# Nanobody design against the bacterial addiction module toxin RelE

Target sequence: MAKKYVVVITPSAQKDLNEIKSYFTNVLKTSSNSVFEKFLEQVRILKNHPFTYSVHQDPLLKLIGYRVIPIDNYLMFYVVRGNVVQIHRVLYAKRNYMLLLGFEK

Starting nanobody, numbered sequentially: QVQLVESGGGLVQAGGSLRLSCAASGSTFSLSVMGWYRQAPGKERELVAAIRVGDGATYYADSVKGRFTISRDNAKNTVYLQMNSLKPEDTAVYYCAAFDYLKAFAYWGQGTQVTVSS

In silico complex, binder last:
């Protein structure tokens, strides 16, 4: 069903995005503009087509409803709840995200 | 801050039943999934059952399907695990877990021991 969705960036996702910007500025010594433009383009797409990516295969992440979009070296985790798309995390793809979500010790 | 407290564990003979409870307290309005893991000595922790708040969708591990039922009280942040036809292989520490969607993080209880004797 094609309808317009409201996309919300949660506090945890905003913190992730701030850390990415800081990493580009302080470690790479370069602009994060290109990466952020790609994130914004995905947000634009999600407003109309939030189901393009299937839910995650892990049973618990599937029950949470996580869908994952790869953006360069990052993974954007989001759920769809009613007419709202909630972006929960934006994580470096090689990190252990199950640990970061608190499901591992 | 979310706190999870399990209860209902104990010793039971094979074929018997136990009902575990997990009460969530604190800032619980953003909990979206609650569930049970178990860990037997020398084994990895495994997801046993989970329930989505909102619509009540469930997951069960194959090893417990048809024997265990997860449920949630209507307006409360309490989940139950009804364990029927218990087997010695079900002996483990059972942990309650809850996922907070605003923090994107899981909270855990301290665990409750279930021992099934032959």
């Amino acid at each position: 069903m094609a309808k317009k969705y409201v996309v919300v960036i949660t506090p945890s996702a905003q913190k992730d995005l701030n850390e990415i910007k800081s990493y580009f500025t302080n470690v790479l010594k370069t602009s994060s503009n290109s990466v952020f433009e790609k994130f914004l383009e995905q947000v634009r797409i999600l407003k109309n087509h939030p189901f393009t990516y299937s839910v995650h295969q892990d049973p618990l992440l599937k029950l949470i409803g996580y869908r994952v979009i790869p953006i360069d070296n990052y993974l954007m985790f989001y759920v769809v709840r009613g007419n709202v798309v909630q972006i929960h995390r934006v994580l470096y793809a090689k990190r252990n995200y199950m640990l970061l979500l608190g499901f591992e010790k | 801050q979310v706190q999870l407290v399990e209860s209902g564990g104990g010793l039971v003979q094979a074929g018997g039943s136990l009902r575990l409870s997990c009460a969530a307290s604190g800032s619980t309005f953003s909990l979206s999934v609650m569930g049970w893991y178990r860990q037997a000595p020398g084994k990895e922790r495994e997801l046993v059952a989970a329930i989505r708040v909102g619509d009540g969708a469930t997951y069960y591990a194959d090893s417990v399907k048809g024997r265990f039922t997860i449920s949630r009280d209507n307006a409360k942040n309490t989940v139950y695990l009804q364990m029927n036809s218990l087997k010695p292989e079900d002996t483990a520490v059972y942990y309650c877990a809850a996922f907070d969607y605003l923090k994107a993080f899981a909270y855990w209880g301290q665990g409750t021991q279930v021992t099934v004797s032959s």

Structures and binding effects alike are computed rather than measured, and may be mistaken.

## CDR3 and the neighboring loops

V to S at position 33, Y to A at position 101 and A to R at position 106, when placed in the starting nanobody, shift predicted binding sharply downward. Originally, V33 rests on target L63 and I64, Y101 on target Q86 and H88, and A106 makes a backbone hydrogen bond with target L101. The variant has no reliable pose, so the responsible substitution is unknown.

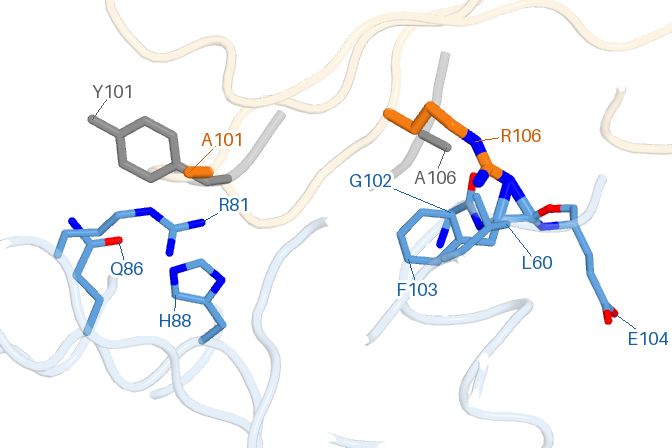
A to R at position 106 and Y to A at position 101 near target H88 and F103, with old side chains gray, new ones orange and target residues blue. In every panel, a dashed line is a polar contact in that particular model; the description keeps to bonds found in a majority of the models.

With R to K at position 52, Y to S at position 101 and F to P at position 105, binding would probably be severely compromised. R52 normally hydrogen-bonds to the backbone of target L63, and F105 covers target L101 and G102. Proline may distort CDR3, but no dependable structure confirms this.

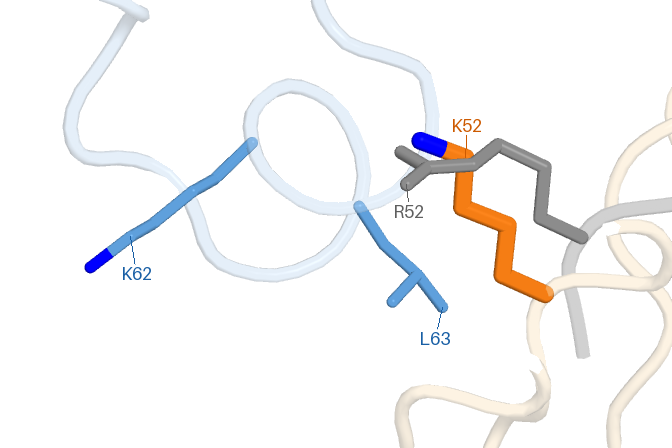
R to K at position 52 beside target K62 and L63.

The variant with F to S at position 99, A to V at position 104 and F to L at position 105 is predicted to be much the weaker binder. Its placement is uncertain. Serine plausibly cannot replace the ring of F99, which lies against target I64, Y66, L101 and F103, a hydrophobic patch.

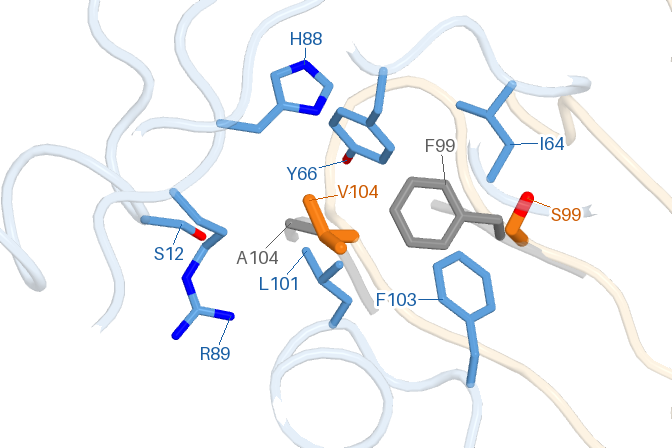
A to V at position 104 and F to S at position 99 near target Y66 and R89.

Bottom line on I to M at position 51, T to I at position 58 and F to W at position 99: poorer predicted binding. Both CDR2 positions still only graze target L63. Tryptophan keeps phenylalanine's partners, but binder Y101 loses target H88, suggesting that the larger ring displaces part of the loop.

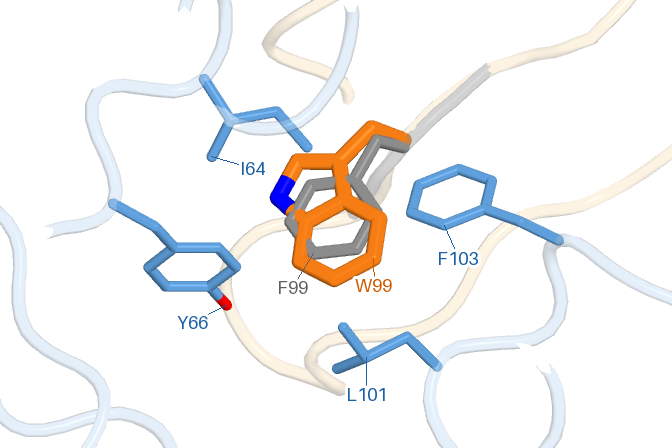
F to W at position 99 among target I64, Y66, L101 and F103.

The computed outcome for A to S at position 57, Y to F at position 101 and F to P at position 105, still against the starting design, is a heavy loss. No credible pose emerges. The first two substitutions merely add or remove a hydroxyl, making proline the likeliest suspect.

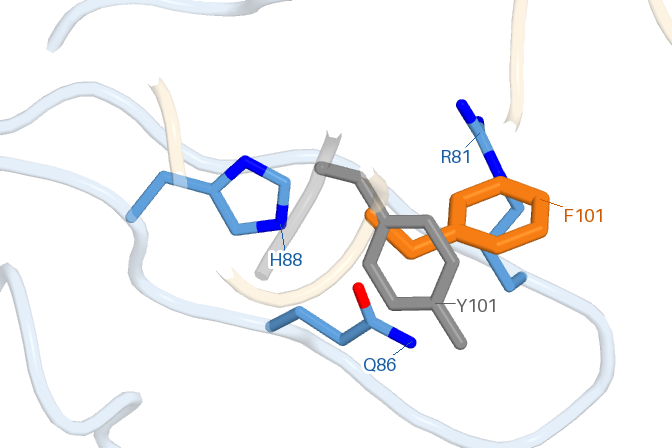
Y to F at position 101 near target R81, Q86 and H88.

## CDR3 between target R81 and the C-terminal segment

Carrying V to S at position 33, Y to E at position 101 and F to R at position 105, the nanobody is expected to bind about as well as before. E101 forms a salt bridge with target R81, while S33 and R105 give up close hydrophobic contact. These effects may cancel, and the starting design stays.

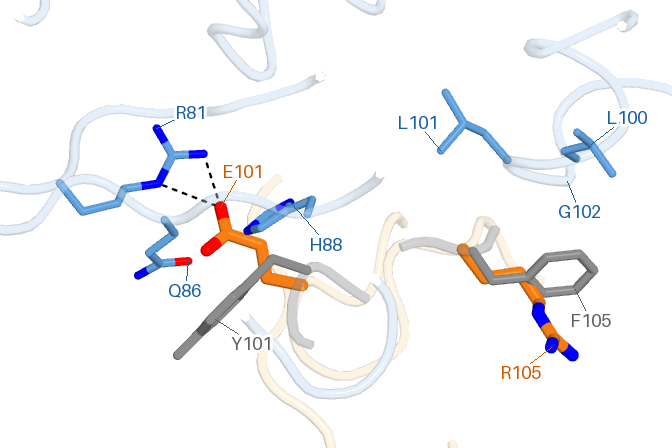
Y to E at position 101 and F to R at position 105 near target R81 and L101.

F to L at position 99, K to R at position 103 and F to L at position 105 shift modelled binding very unfavorably. No trustworthy pose results. K103 only brushes target S12, so losing both aromatic rings is the likelier cause, even though leucine is hydrophobic.

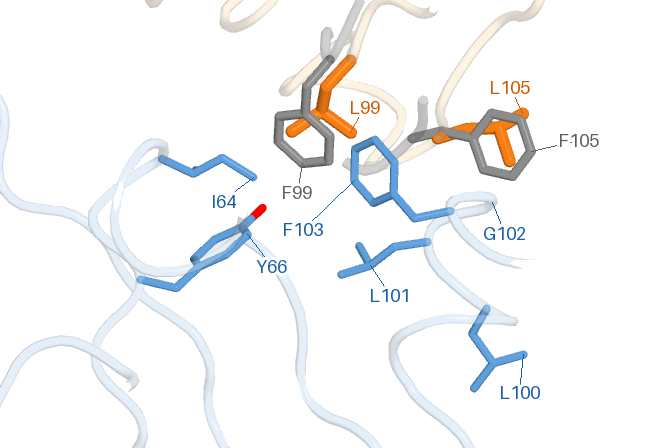
F to L at positions 99 and 105 near target Y66, L101 and F103.

With S to T at position 32, Y to D at position 101 and F to T at position 105, binding is predicted to improve. D101 pairs its negative charge with target R81 while staying against target H88. T105 hydrogen-bonds to the backbone of target L101, T32 grazes target R81, and binder A104 gains target H88. The salt bridge plausibly helps, though it is not tested alone. This variant becomes the working design.

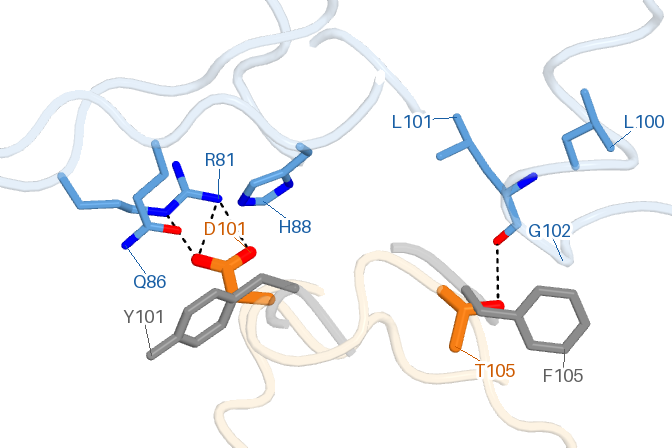
Y to D at position 101 and F to T at position 105 near target R81, H88 and L101.

The variant with G to S at position 54, L to A at position 102 and T to F at position 105 is predicted to be the stronger binder. The restored phenylalanine trades threonine's hydrogen bond for contact across target L100, L101 and G102, probably burying more nonpolar surface. Positions 54 and 102 have no lasting target contact before or after, but could act indirectly. All three substitutions join the working design.

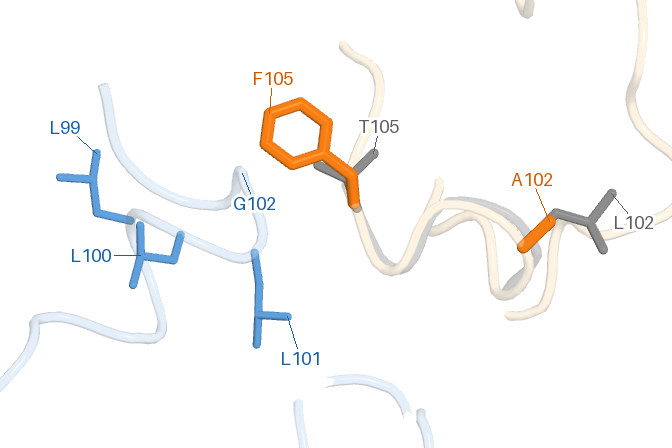
T to F at position 105 and L to A at position 102 near target L100, L101 and G102.

## CDR2 and the polar contacts of CDR3

Bottom line on A to M at position 57, D to H at position 101 and F to M at position 105: much poorer predicted binding. M57 settles against target L63, but H101 replaces the salt bridge to target R81 with a hydrogen bond, and M105 only skims the surface that phenylalanine covers. The added CDR2 contact apparently cannot compensate.

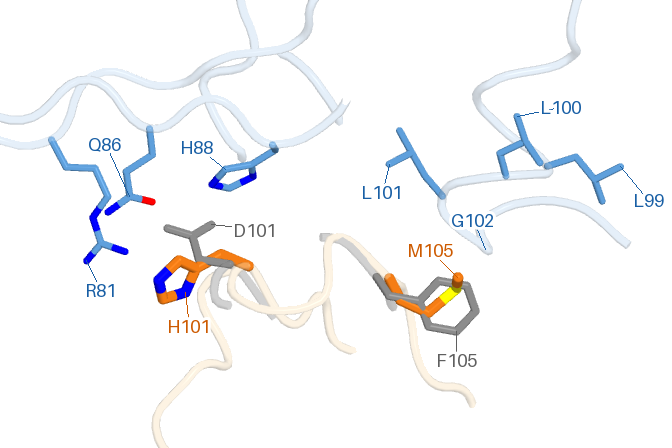
D to H at position 101 and F to M at position 105 near target R81 and L101.

The computed outcome for I to L at position 51, Y to N at position 59 and D to E at position 101, against the working design, is a loss. Glutamate keeps the salt bridge and position 51 stays peripheral. The clearest change is that N59 hardly reaches target P59, whose ring offers tyrosine a good stacking surface.

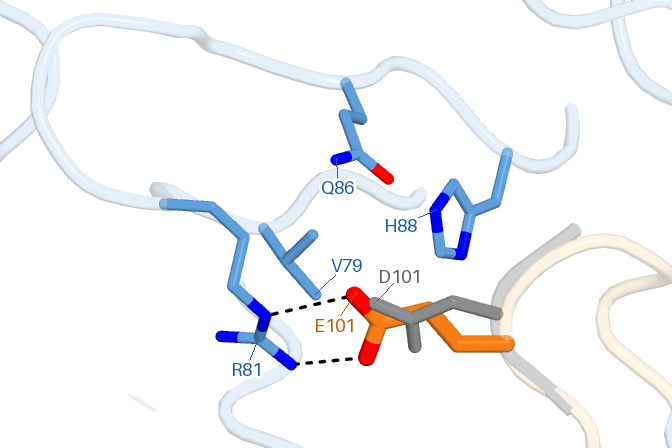
D to E at position 101 near target R81 and H88.

Carrying R to Y at position 52, D to I at position 101 and A to R at position 104, the nanobody is expected to bind far more weakly than the working design. The pose shifts. Y52 hydrogen-bonds to target R81 instead of L63, and I101 leaves the salt bridge for target I64 and F103. R104 sits near target K15 and R89, where like charges probably repel.

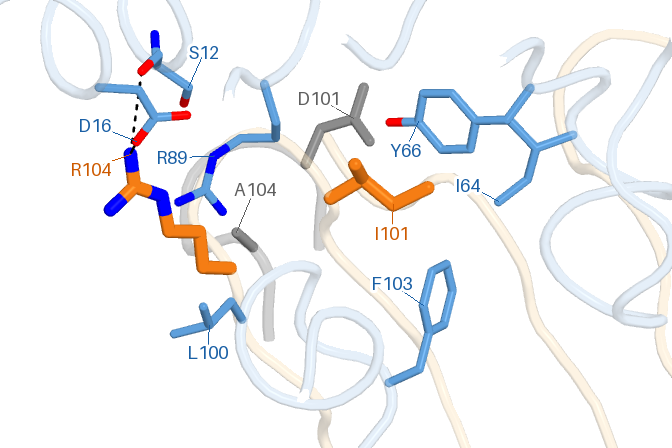
A to R at position 104 and D to I at position 101 near target I64 and R89, with the old binder laid onto the new pose.

Y to G at position 59, A to S at position 104 and A to P at position 106, when placed in the working design, shift predicted binding unfavorably. S104 gains hydrogen bonds to target T10 and H88. However, G59 loses target P59, and P106, lacking an amide hydrogen, loses the backbone bond to target L101. These losses seem to outweigh the gains.

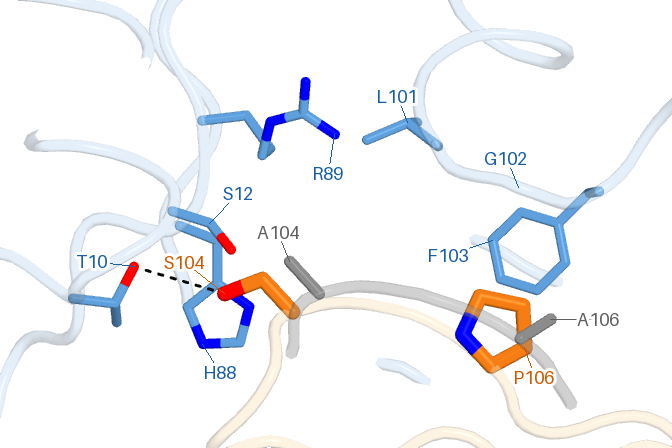
A to S at position 104 and A to P at position 106 near target T10, H88 and L101.

## Contacts across all three loops

With T to P at position 32, Y to D at position 59 and F to L at position 99, binding is expected to be badly compromised. The complex cannot be modelled with confidence. Removing the rings that meet target P59 and the patch around target Y66 may be responsible, as may proline's constraint on CDR1.

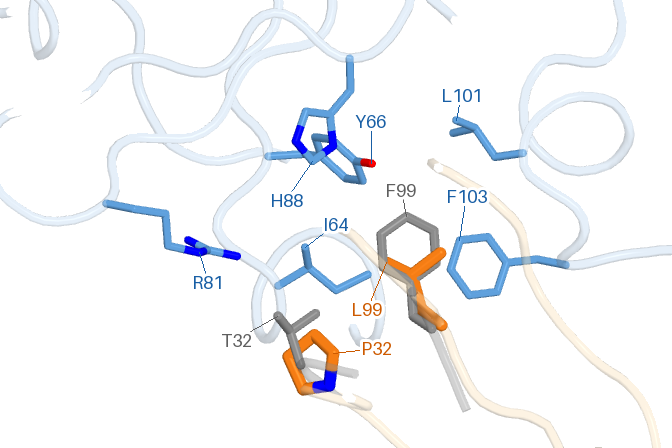
F to L at position 99 and T to P at position 32 near target Y66, R81 and F103.

The variant with R to Y at position 52, A to W at position 104 and F to D at position 105 is predicted to be by far the weaker binder. Without a settled pose, explanations are tentative: tryptophan may crowd target H88 and R89, and aspartate puts charge where a ring meets target leucines.

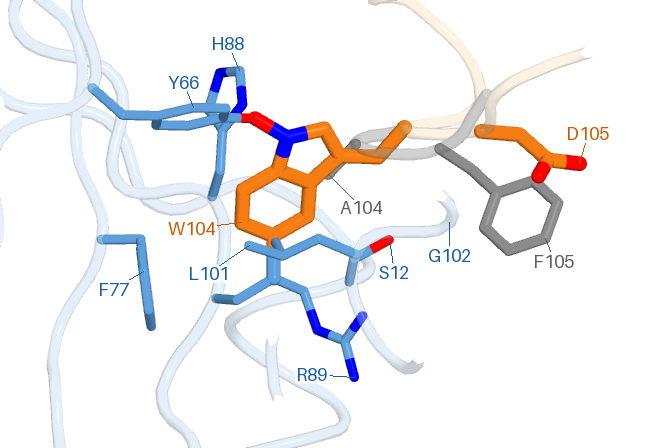
A to W at position 104 and F to D at position 105 near target H88, R89 and L101.

Bottom line on I to L at position 51, Y to D at position 59 and D to G at position 101: much poorer computed binding. No reliable pose is found, perhaps because the side chains that engage target P59 and R81 disappear together.

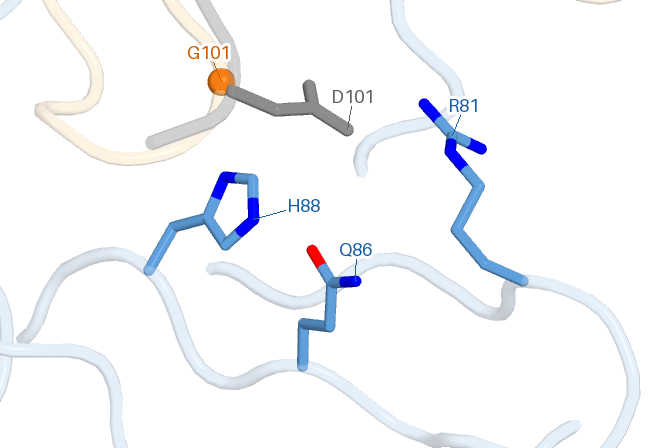
D to G at position 101 near target R81, Q86 and H88.

The predicted outcome for V to S at position 33, A to R at position 57 and D to E at position 101, against the working design, is a large loss. The salt bridge survives and R57 leans on target L63, but S33 loses valine's close fit against target L63 and I64, and binder F105 slips off target L100. Reduced hydrophobic contact may contribute, though it does not fully explain the size of the loss.

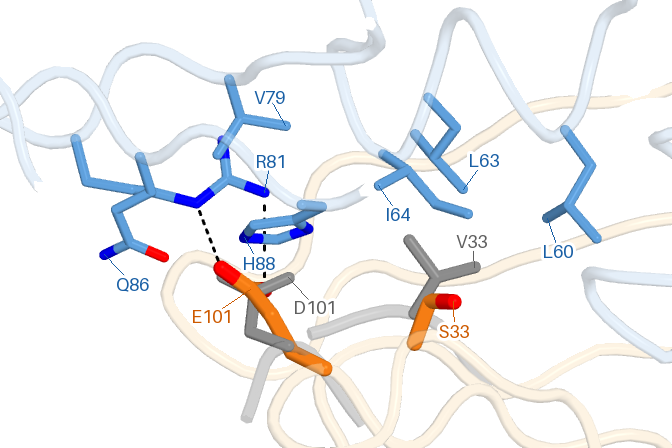
D to E at position 101 and V to S at position 33 near target L63, I64 and R81.

## The whole interface

The best design, predicted to bind far better than the start and modelled with confidence, is: QVQLVESGGGLVQAGGSLRLSCAASGSTFSLTVMGWYRQAPGKERELVAAIRVSDGATYYADSVKGRFTISRDNAKNTVYLQMNSLKPEDTAVYYCAAFDDAKAFAYWGQGTQVTVSS

It carries S to T at position 32, G to S at position 54, Y to D at position 101 and L to A at position 102.

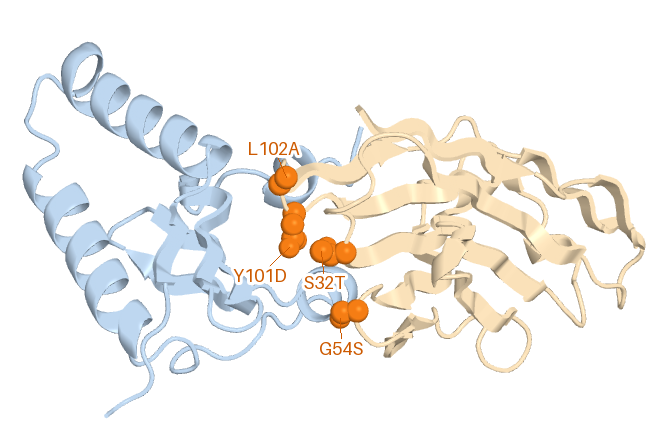
The final complex, with the target pale blue, the binder pale orange and side chains that differ from the start as orange spheres.

Because substitutions always come in groups, preferences at single positions are inferences. The predictions favor an acidic residue at binder position 101 facing target R81, with aspartate in the best design. Around it, they favor phenylalanine at position 99 for target I64, Y66 and F103, and at position 105 for target L100 to G102, where threonine is also workable.

Binder V33, R52 and Y59 are worth keeping against the target helix from P59 to I64. So are a small residue at position 104 and the hydrogen bonds from binder A106 and W108 to the target backbone, although W108 is never varied. The predictions argue against proline at positions 105 and 106, bulk or positive charge at position 104, and giving up the rings at positions 59 and 99.